# Editing a minibinder against a bacterial protein-tyrosine-phosphatase

The target is a bacterial protein-tyrosine-phosphatase.

Target sequence: MASVLFVCMGNICRSPTAQGVFERLVEREGLEGEIRADSAGTGSWHVGEPPDRRAQESARRRGIDLSGQRARQLEPEDFERFDYVVVMDRENYRNVLAMCPPEHREKVRLLMEYAPETGVSEVPDPYFGGPDGFERVLDLVEEAAEGLLDEIRAGGGDDGR

Starting binder sequence: QRESQTQRRDALGRLVVDLFVEADDDGLPADDIAVELEDGDPERAQRVVNAAHRVSHAALKQNPYVLIRVTVDKDGNATATAEPASP

The two are predicted to dock like this:
């Protein structure tokens, strides 16, 4: 069982969207028994809240239901619980590494490292952006989710033997 | 239409970005504010957005209009404050 944690600042916009897109991809590939995902925030400001309604609306237009998710704060135990800790931007990266045990630091990668062909290195926070901001997040996450799945399947083959 | 964002340099050369934000019924930004800096630096714009987001939630839940002021120093550190505002 491979496990992925998506992390952004608030866990209401970017990381819930990444989780939803990735879970749909895993389901479409018939891998829901082998790969699981979750998401968390580096901050506590939104803990307990559902995803941002604008993120939910944008995802729903693509057939993805985020409504069952609730924001939570990243915990130190998450570095043991998850094989991949995937962050949205460089500020997320720095904040996550600040609490990450040295032996787990290689788990922490920027999401867009899995889609280098886009030329984009960060998923921007759409919190102040309009419908284009949330659609851009979806576009970037969808591209990167395929590369991430490919990486997990290649590494999961090594571990699953 | 109210100007949603302004930018200036202060006397110390720091970039000051003001965001005027209306709250929707859920305490989220009601209108789009595309933060674009005059220097066109997308990474610095993202740092401004991140700083603004950190102070926005409590303020927008309590006030229908909020001024968020982000100050970026010469080292690139962004700090933000949020205050009630008038339409």
């Amino acid at each position: 069982m491979a496990s992925v944690l998506f992390v952004c600042m608030g866990n209401i916009c970017r990381s819930p969207t990444a989780q939803g897109v990735f879970e749909r991809l895993v389901e479409r590939e018939g891998l829901e028994g082998e790969i699981r995902a979750d998401s968390a925030g580096t901050g506590s400001w939104h803990v307990g809240e559902p995803p941002d309604r604008r993120a939910q609306e944008s995802a729903r237009r693509r057939g993805i239901d985020l409504s069952g998710q609730r924001a939570r704060q990243l915990e130190p135990e998450d570095f043991e619980r998850f094989d991949y800790v995937v962050v949205m931007d460089r500020e997320n990266y720095r904040n996550v590494l600040a609490m990450c045990p040295p032996e787990h630091r290689e788990k922490v990668r920027l999401l867009m490292e899995y889609a280098p062909e886009t030329g984009v290195s960060e998923v921007p926070d759409p919190y102040f952006g309009g419908p284009d901001g949330f659609e851009r997040v979806l576009d970037l996450v969808e591209e990167a989710a395929e590369g991430l799945l490919d990486e997990i399947r290649a590494g999961g083959g090594d571990d699953g033997r | 239409q109210r100007e949603s964002q302004t930018q200036r340099r202060d006397a110390l050369g720091r970039l000051v970005v003001d965001l005027f934000v209306e709250a929707d019924d859920d305490g989220l930004p009601a209108d789009d504010i595309a933060v674009e800096l005059e220097d066109g630096d997308p990474e610095r714009a993202q740092r401004v957005v991140n700083a603004a987001h950190r102070v926005s939630h409590a303020a927008l839940k309590q006030n229908p209009y909020v001024l968020i002021r982000v100050t970026v120093d010469k080292d690139g550190n962004a700090t933000a404050t949020a205050e009630p505002a008038s339409p």

All structures and edit effects described here are computed predictions, not measurements.

## 1. P29Y/E43A/A52N

In the starting design, our first reference, binder loop residue P29 rests against target Y127 and F128. On the binder's first helix, E43 forms a salt bridge with target R90 while lying near the like-charged E122, and A52 touches F128.

The mutant is predicted to be strongly deleterious, and no reliable binding mode emerges. Disturbed packing around F128 or the lost charge pair could be responsible, but the edits cannot be separated.

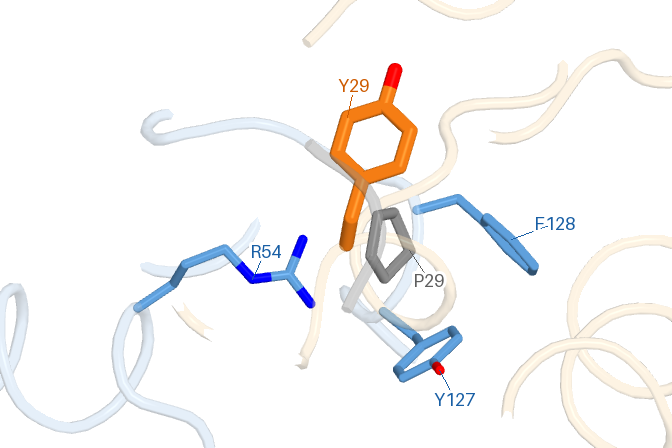
P29Y laid onto the reference pose near target R54, Y127 and F128, with the old side chain gray, the new one orange and target residues blue. The close-ups each come from a single predicted structure, whose polar contacts are dashed; some don't hold up in repeat predictions, and the text doesn't count them.

## 2. L19M

L19, on the binder's second strand, makes no consistent contact with the target.

Methionine is predicted to be beneficial, and this mutant becomes the reference. M19 packs against target F128, probably because its longer, flexible side chain reaches a ring that leucine cannot.

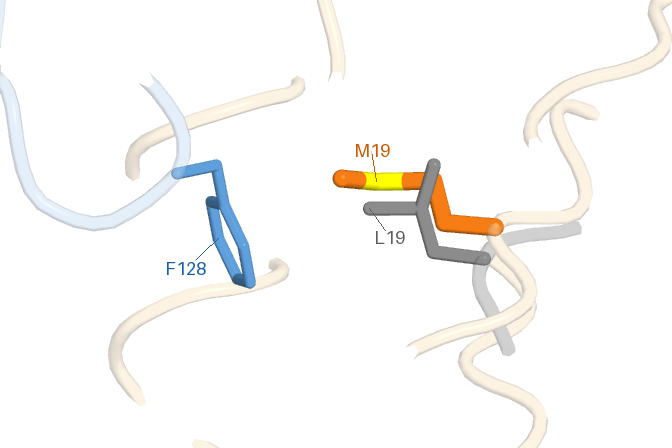
L19M beside target F128.

## 3. I33Q/V49T/A58G

Binder loop residue I33 forms a backbone-to-backbone hydrogen bond with target F128. In the binder helix, V49 lies against target D125, while A58 has no lasting contact.

Together the edits are predicted to be beneficial, and all three carry forward. Q33 keeps the backbone bond, T49 still touches D125, and G58 stays out of contact. Binder A34 gains a backbone bond to F128, while binder H53 loses its hydrogen bond to target H46. Better backbone pairing, or a more polar neighbor for D125, may help, though no edit can be credited individually.

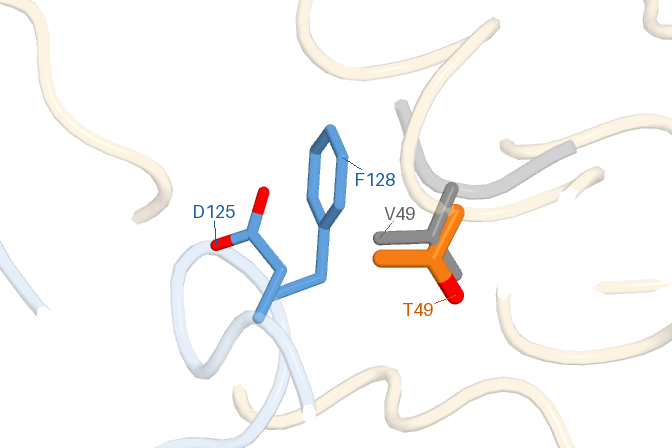
V49T with target D125 and F128.

## 4. D24N/Q46W/R54T

Binder loop residue D24 forms a salt bridge with target R53. In the binder helix, Q46 hydrogen-bonds to target D89 and the backbone of V123 and D125, and packs against D89 and P124. Binder R54 lies on target M9 and W45 and pairs with E91.

The predicted effect is strongly deleterious. N24 only grazes R53, and T54 hardly reaches M9. W46 packs against D89, E122 and P124 without glutamine's hydrogen bonds, and binder N50 loses its bond to E91. These polar losses probably outweigh the added packing, including that of binder Q33 on F128.

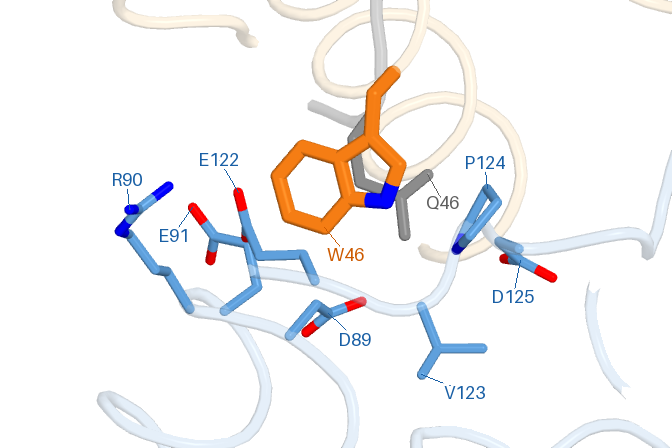
Q46W among target D89, R90, E91 and E122 through D125.

## 5. E43P

In the current reference, the only notable contact of binder E43 is its proximity to target E122, another acid.

Proline is predicted to be deleterious. P43 makes no stable contact, and binder V21 loses its packing on target F128. Any relief of repulsion may be offset by proline distorting the helix.

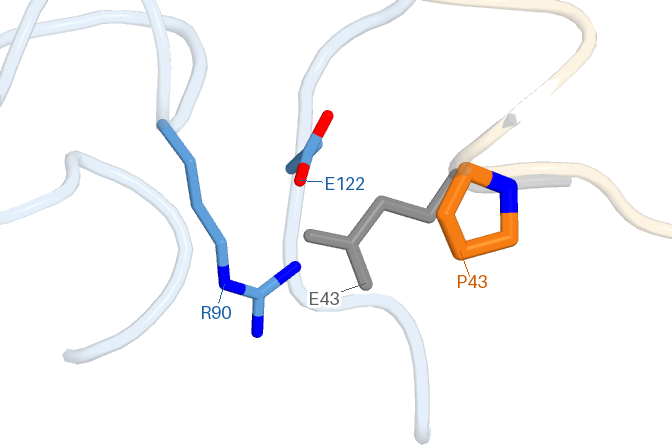
E43P near target R90 and E122.

## 6. M19I

Binder M19 reaches from its strand to target F128.

The change is predicted to be deleterious. Like the original leucine, I19 fails to hold contact with the target, suggesting that this position needs reach as well as hydrophobicity.

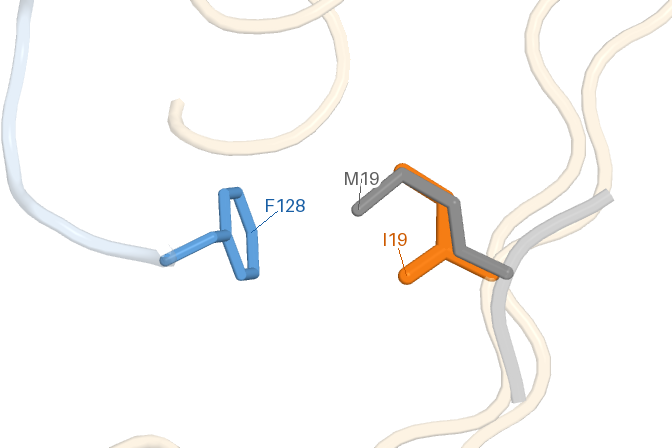
M19I beside target F128.

## 7. M19V/Q46V/K61R

Binder M19 touches target F128, and binder Q46 hydrogen-bonds to D89 and the backbone of V123 and D125. Further along the binder helix, K61 forms a salt bridge with target E49.

This combination is predicted to be strongly deleterious, leaving the binder's placement uncertain. Valine is plausibly too short at 19 and cannot make side-chain hydrogen bonds at 46. The contribution of K61R is unknown.

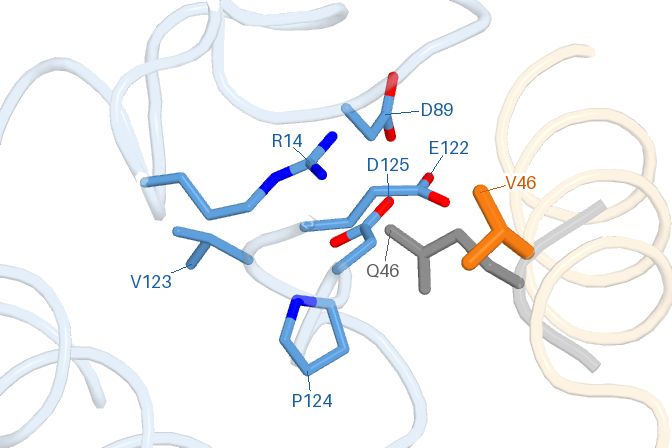
Q46V with target R14, D89 and E122 through D125.

## 8. R54Y

Binder R54 packs against target M9 and W45 and forms a salt bridge with E91.

On its own, this edit is predicted to be strongly deleterious. Y54 keeps only the W45 contact, although binder Q33 gains packing on F128. Arginine appears to suit the site because it combines a long aliphatic stem with a positive tip.

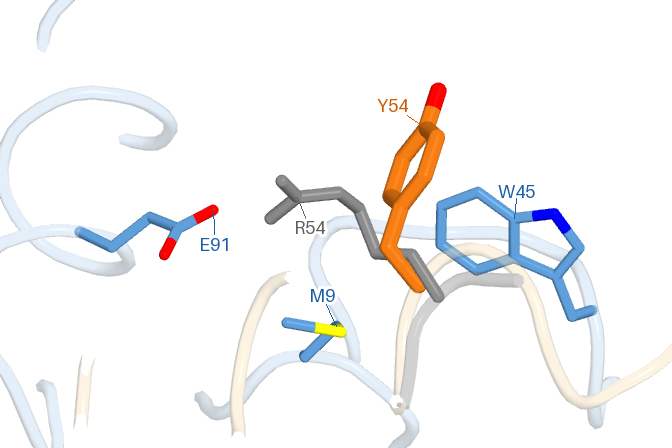
Binder R54Y against target M9, W45 and E91.

## 9. A34L

Binder loop residue A34 hydrogen-bonds to target F128, backbone to backbone.

Leucine here is predicted to be deleterious. The bond survives, L34 packs on target G129, and binder Q33 packs on F128. However, binder Q46 loses its bond to the D125 backbone, so the added bulk may nudge the helix out of position.

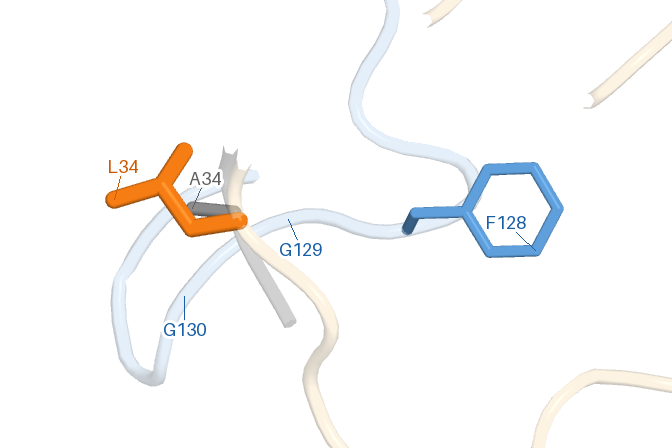
A34L alongside target F128, G129 and G130.

## 10. Q46N

Binder Q46 packs against target D89 and P124 and hydrogen-bonds to D89 and the backbone of V123 and D125.

The shorter amide is predicted to be beneficial, giving a new reference. N46 keeps the bonds to D89 and D125 and the P124 contact, and trades the V123 bond for one to E122. Binder E43 now hydrogen-bonds to target S121 and packs against E122, while binder N50 loses its bond to E91. Asparagine may let this end of the helix settle closer to the target loop.

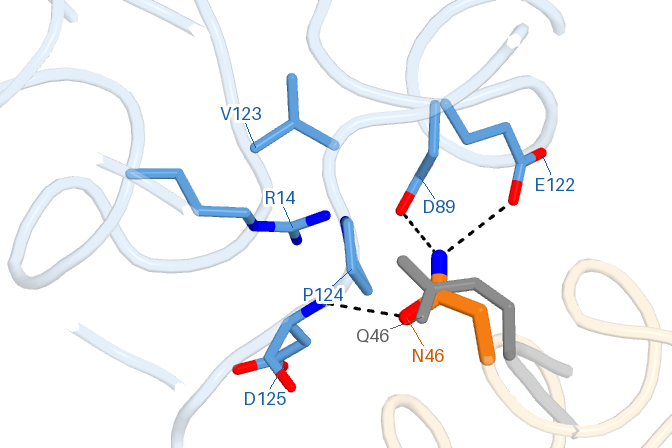
Q46N with target R14, D89 and E122 through D125.

## 11. D26N/E43A/N50H

Binder loop residue D26 pairs with target R53. Binder E43 now forms a salt bridge with R90 in addition to its S121 and E122 contacts. Binder helix residue N50 hydrogen-bonds to D89 and lies against E91.

The mutant is predicted to be strongly deleterious, with no dependable pose. Removing the acids that face target arginines is a plausible cause, though histidine could also fit poorly at 50.

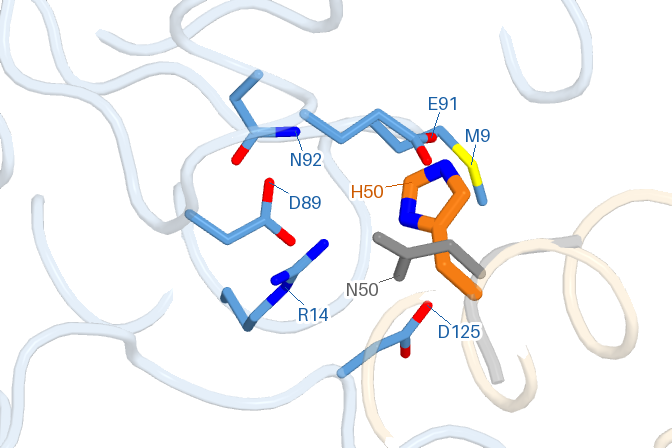
N50H laid onto the reference pose near target M9, R14, D89, E91, N92 and D125.

## 12. P29G/A34Y/N46D

Binder P29 rests on target Y127 and F128, and binder A34 bonds to the F128 backbone. Binder N46 hydrogen-bonds to D89, E122 and the D125 backbone.

These edits are predicted to be strongly deleterious, and the binder shifts. G29 makes a backbone hydrogen bond to Y127, Y34 packs on F128, G130 and P131, and D46 stays on P124 while pairing with target R136. The backbone bonds to F128 disappear, as do the binder's D32 contact with G129 and E43 bridge to R90. Repulsion between D46 and nearby target acids may contribute, alongside the altered loop.

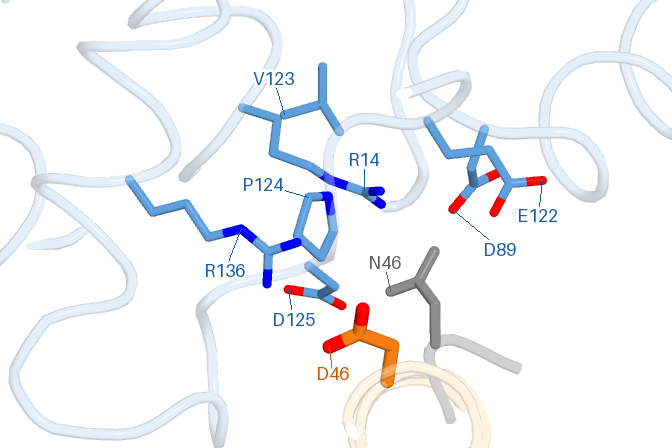
N46D with target R14, D89, E122 through D125, and R136.

## 13. N46S/R54F/K61R

Binder N46 bonds to target D89, E122 and D125, and binder R54 spans M9, W45 and E91. Binder K61 now only brushes target E49.

Again the prediction is strongly deleterious, with no trustworthy arrangement of the complex. Phenylalanine, like tyrosine earlier, cannot form a salt bridge with E91, and serine may be too short for asparagine's bonds. Neither effect is isolated here.

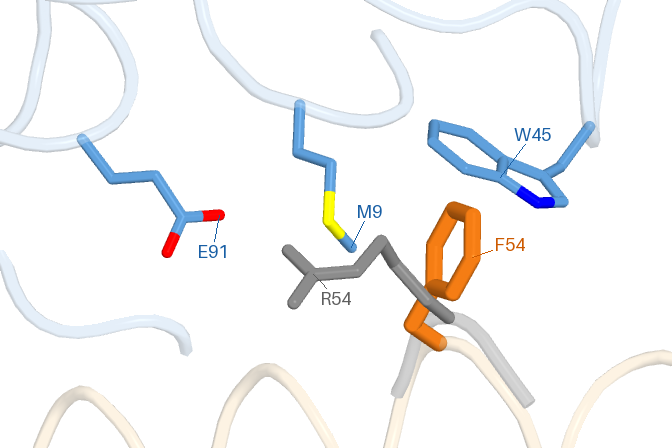
Binder R54F laid onto the reference pose near target M9, W45 and E91.

## 14. E43K

Binder E43 pairs with target R90, hydrogen-bonds to S121 and packs against E122.

Reversing the charge is predicted to be strongly deleterious, and the binder finds no convincing pose. Although lysine might complement E122, it would repel R90, which seems the more important neighbor.

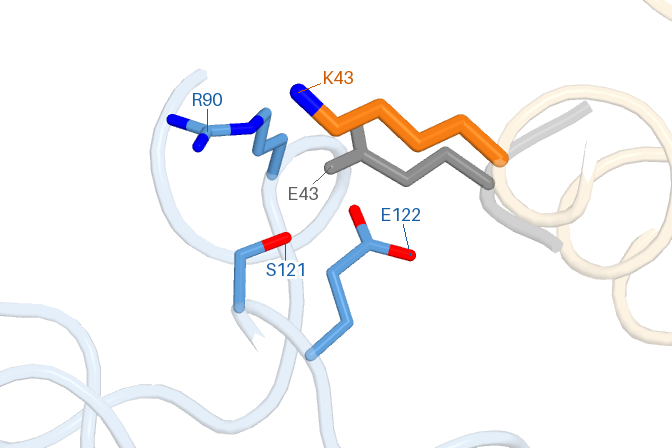
E43K laid onto the reference pose near target R90, S121 and E122.

## 15. E43Q/N50Q/R54I

On the binder helix, E43 pairs with target R90, N50 bonds to D89, and R54 pairs with E91 while lying on M9 and W45.

The three edits together are predicted to be strongly deleterious, and the pose is unresolved. Neutral residues at 43 and 54 cannot form salt bridges, a likely cost given the single edits there. N50Q cannot be judged separately.

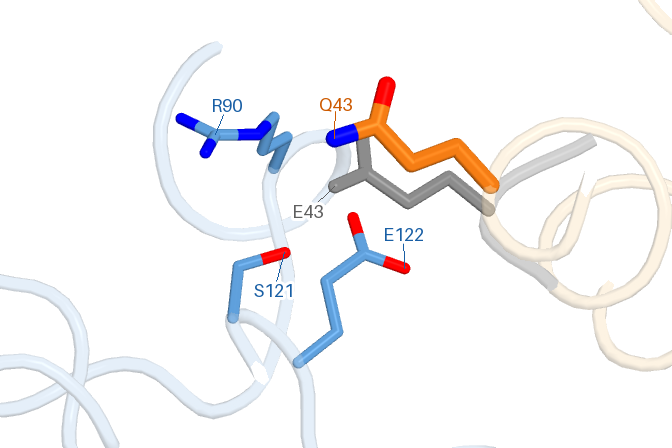
E43Q laid onto the reference pose near target R90, S121 and E122.

## 16. L28R/T49Q/S56L

Binder loop residue L28 packs against target R54 and Y127. In the binder helix, T49 touches target D125, and S56 skims Y127 and F128.

This mutant is predicted to be deleterious. R28 forms salt bridges with target E49 and D52 and stays on Y127. Binder Q49 bonds to the D125 backbone, and both it and L56 pack on F128, while binder V21 loses that contact. Crowding around F128 is possible, but the contacts do not clearly explain the result.

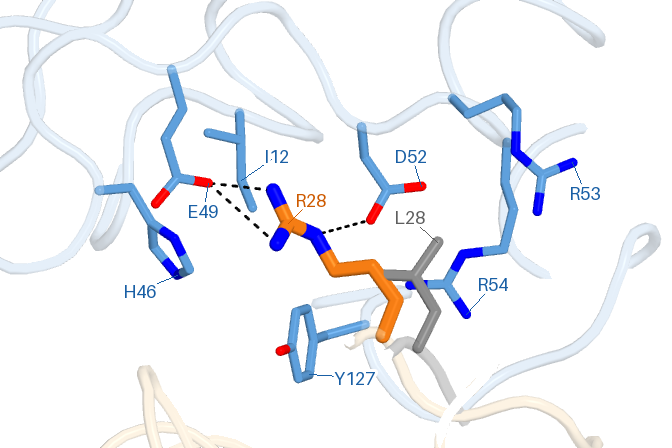
L28R among target I12, H46, E49, D52, R53, R54 and Y127.

## 17. N46W

Binder N46 touches target P124 and hydrogen-bonds to D89, E122 and the D125 backbone.

Tryptophan is predicted to be strongly deleterious. W46 packs on E122 and P124, but the hydrogen bonds are gone. Binder E43 loses its S121 bond and E122 packing, and binder R47 loses a salt bridge to D89. The large ring probably disrupts the surrounding polar network.

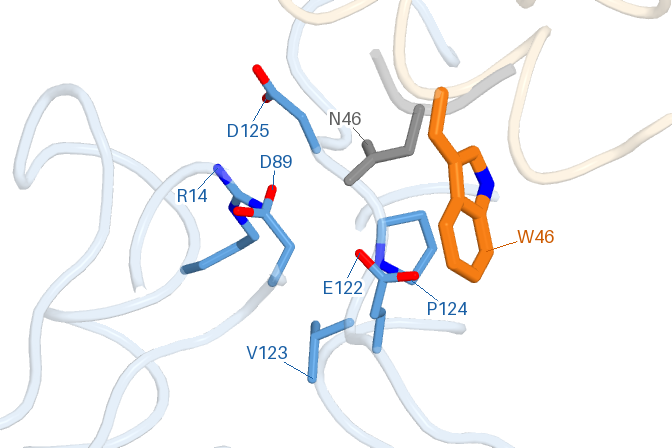
N46W with target R14, D89 and E122 through D125.

## 18. L28H

Binder L28 lies against target R54 and Y127.

The edit is predicted to be neutral, so the reference stands. H28 hydrogen-bonds to target E49 and D52 and packs on D52 and Y127. Binder D32 gains a bond to the G130 backbone, while binder R47 loses its bridge to E91. Gains and losses appear to balance.

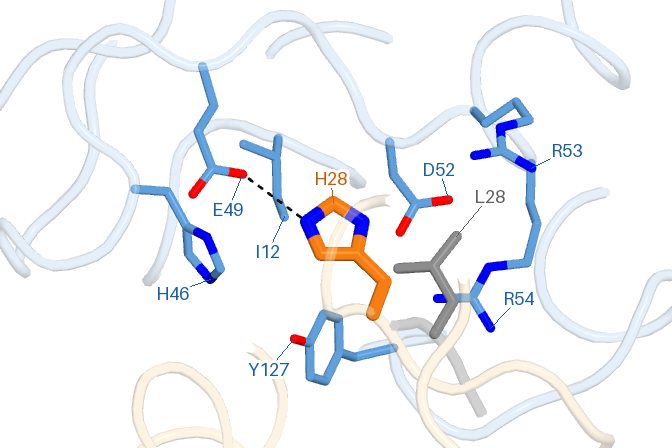
L28H among target I12, H46, E49, D52, R53, R54 and Y127.

## The best design and what the target favors

The best design is mutant 10, which carries L19M/I33Q/Q46N/V49T/A58G. It is predicted to be a large improvement over the start, with a confidently modelled interface.

Final binder sequence: QRESQTQRRDALGRLVVDMFVEADDDGLPADDQAVELEDGDPERANRVTNAAHRVSHGALKQNPYVLIRVTVDKDGNATATAEPASP

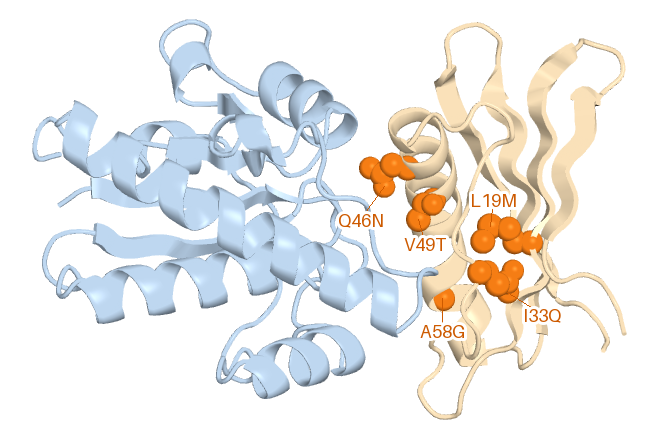
The final complex, with the target pale blue, the binder pale orange and side chains that differ from the start as orange spheres.

The predictions favor a nonpolar cradle for target F128, built from binder M19, V21, P29, A52 and I68, with backbone hydrogen bonds from positions 33 and 34. Methionine does better at 19 than leucine or isoleucine, and alanine does better at 34 than leucine.

Along the binder helix, they favor glutamate at 43 facing target R90, a short neutral amide at 46 among D89, E122 and D125, and arginine at 54 spanning M9, W45 and E91. Binder R47 and N50 also engage the target's acidic patch, H53 and H57 sit by target H46, and D24 and D26 pair with target R53, though none of these is tested alone. Binder position 28 accepts leucine or histidine.

The predictions argue against proline or lysine at binder position 43, tryptophan at 46 and tyrosine at 54. More broadly, they disfavor added bulk that comes at the expense of existing salt bridges and hydrogen bonds.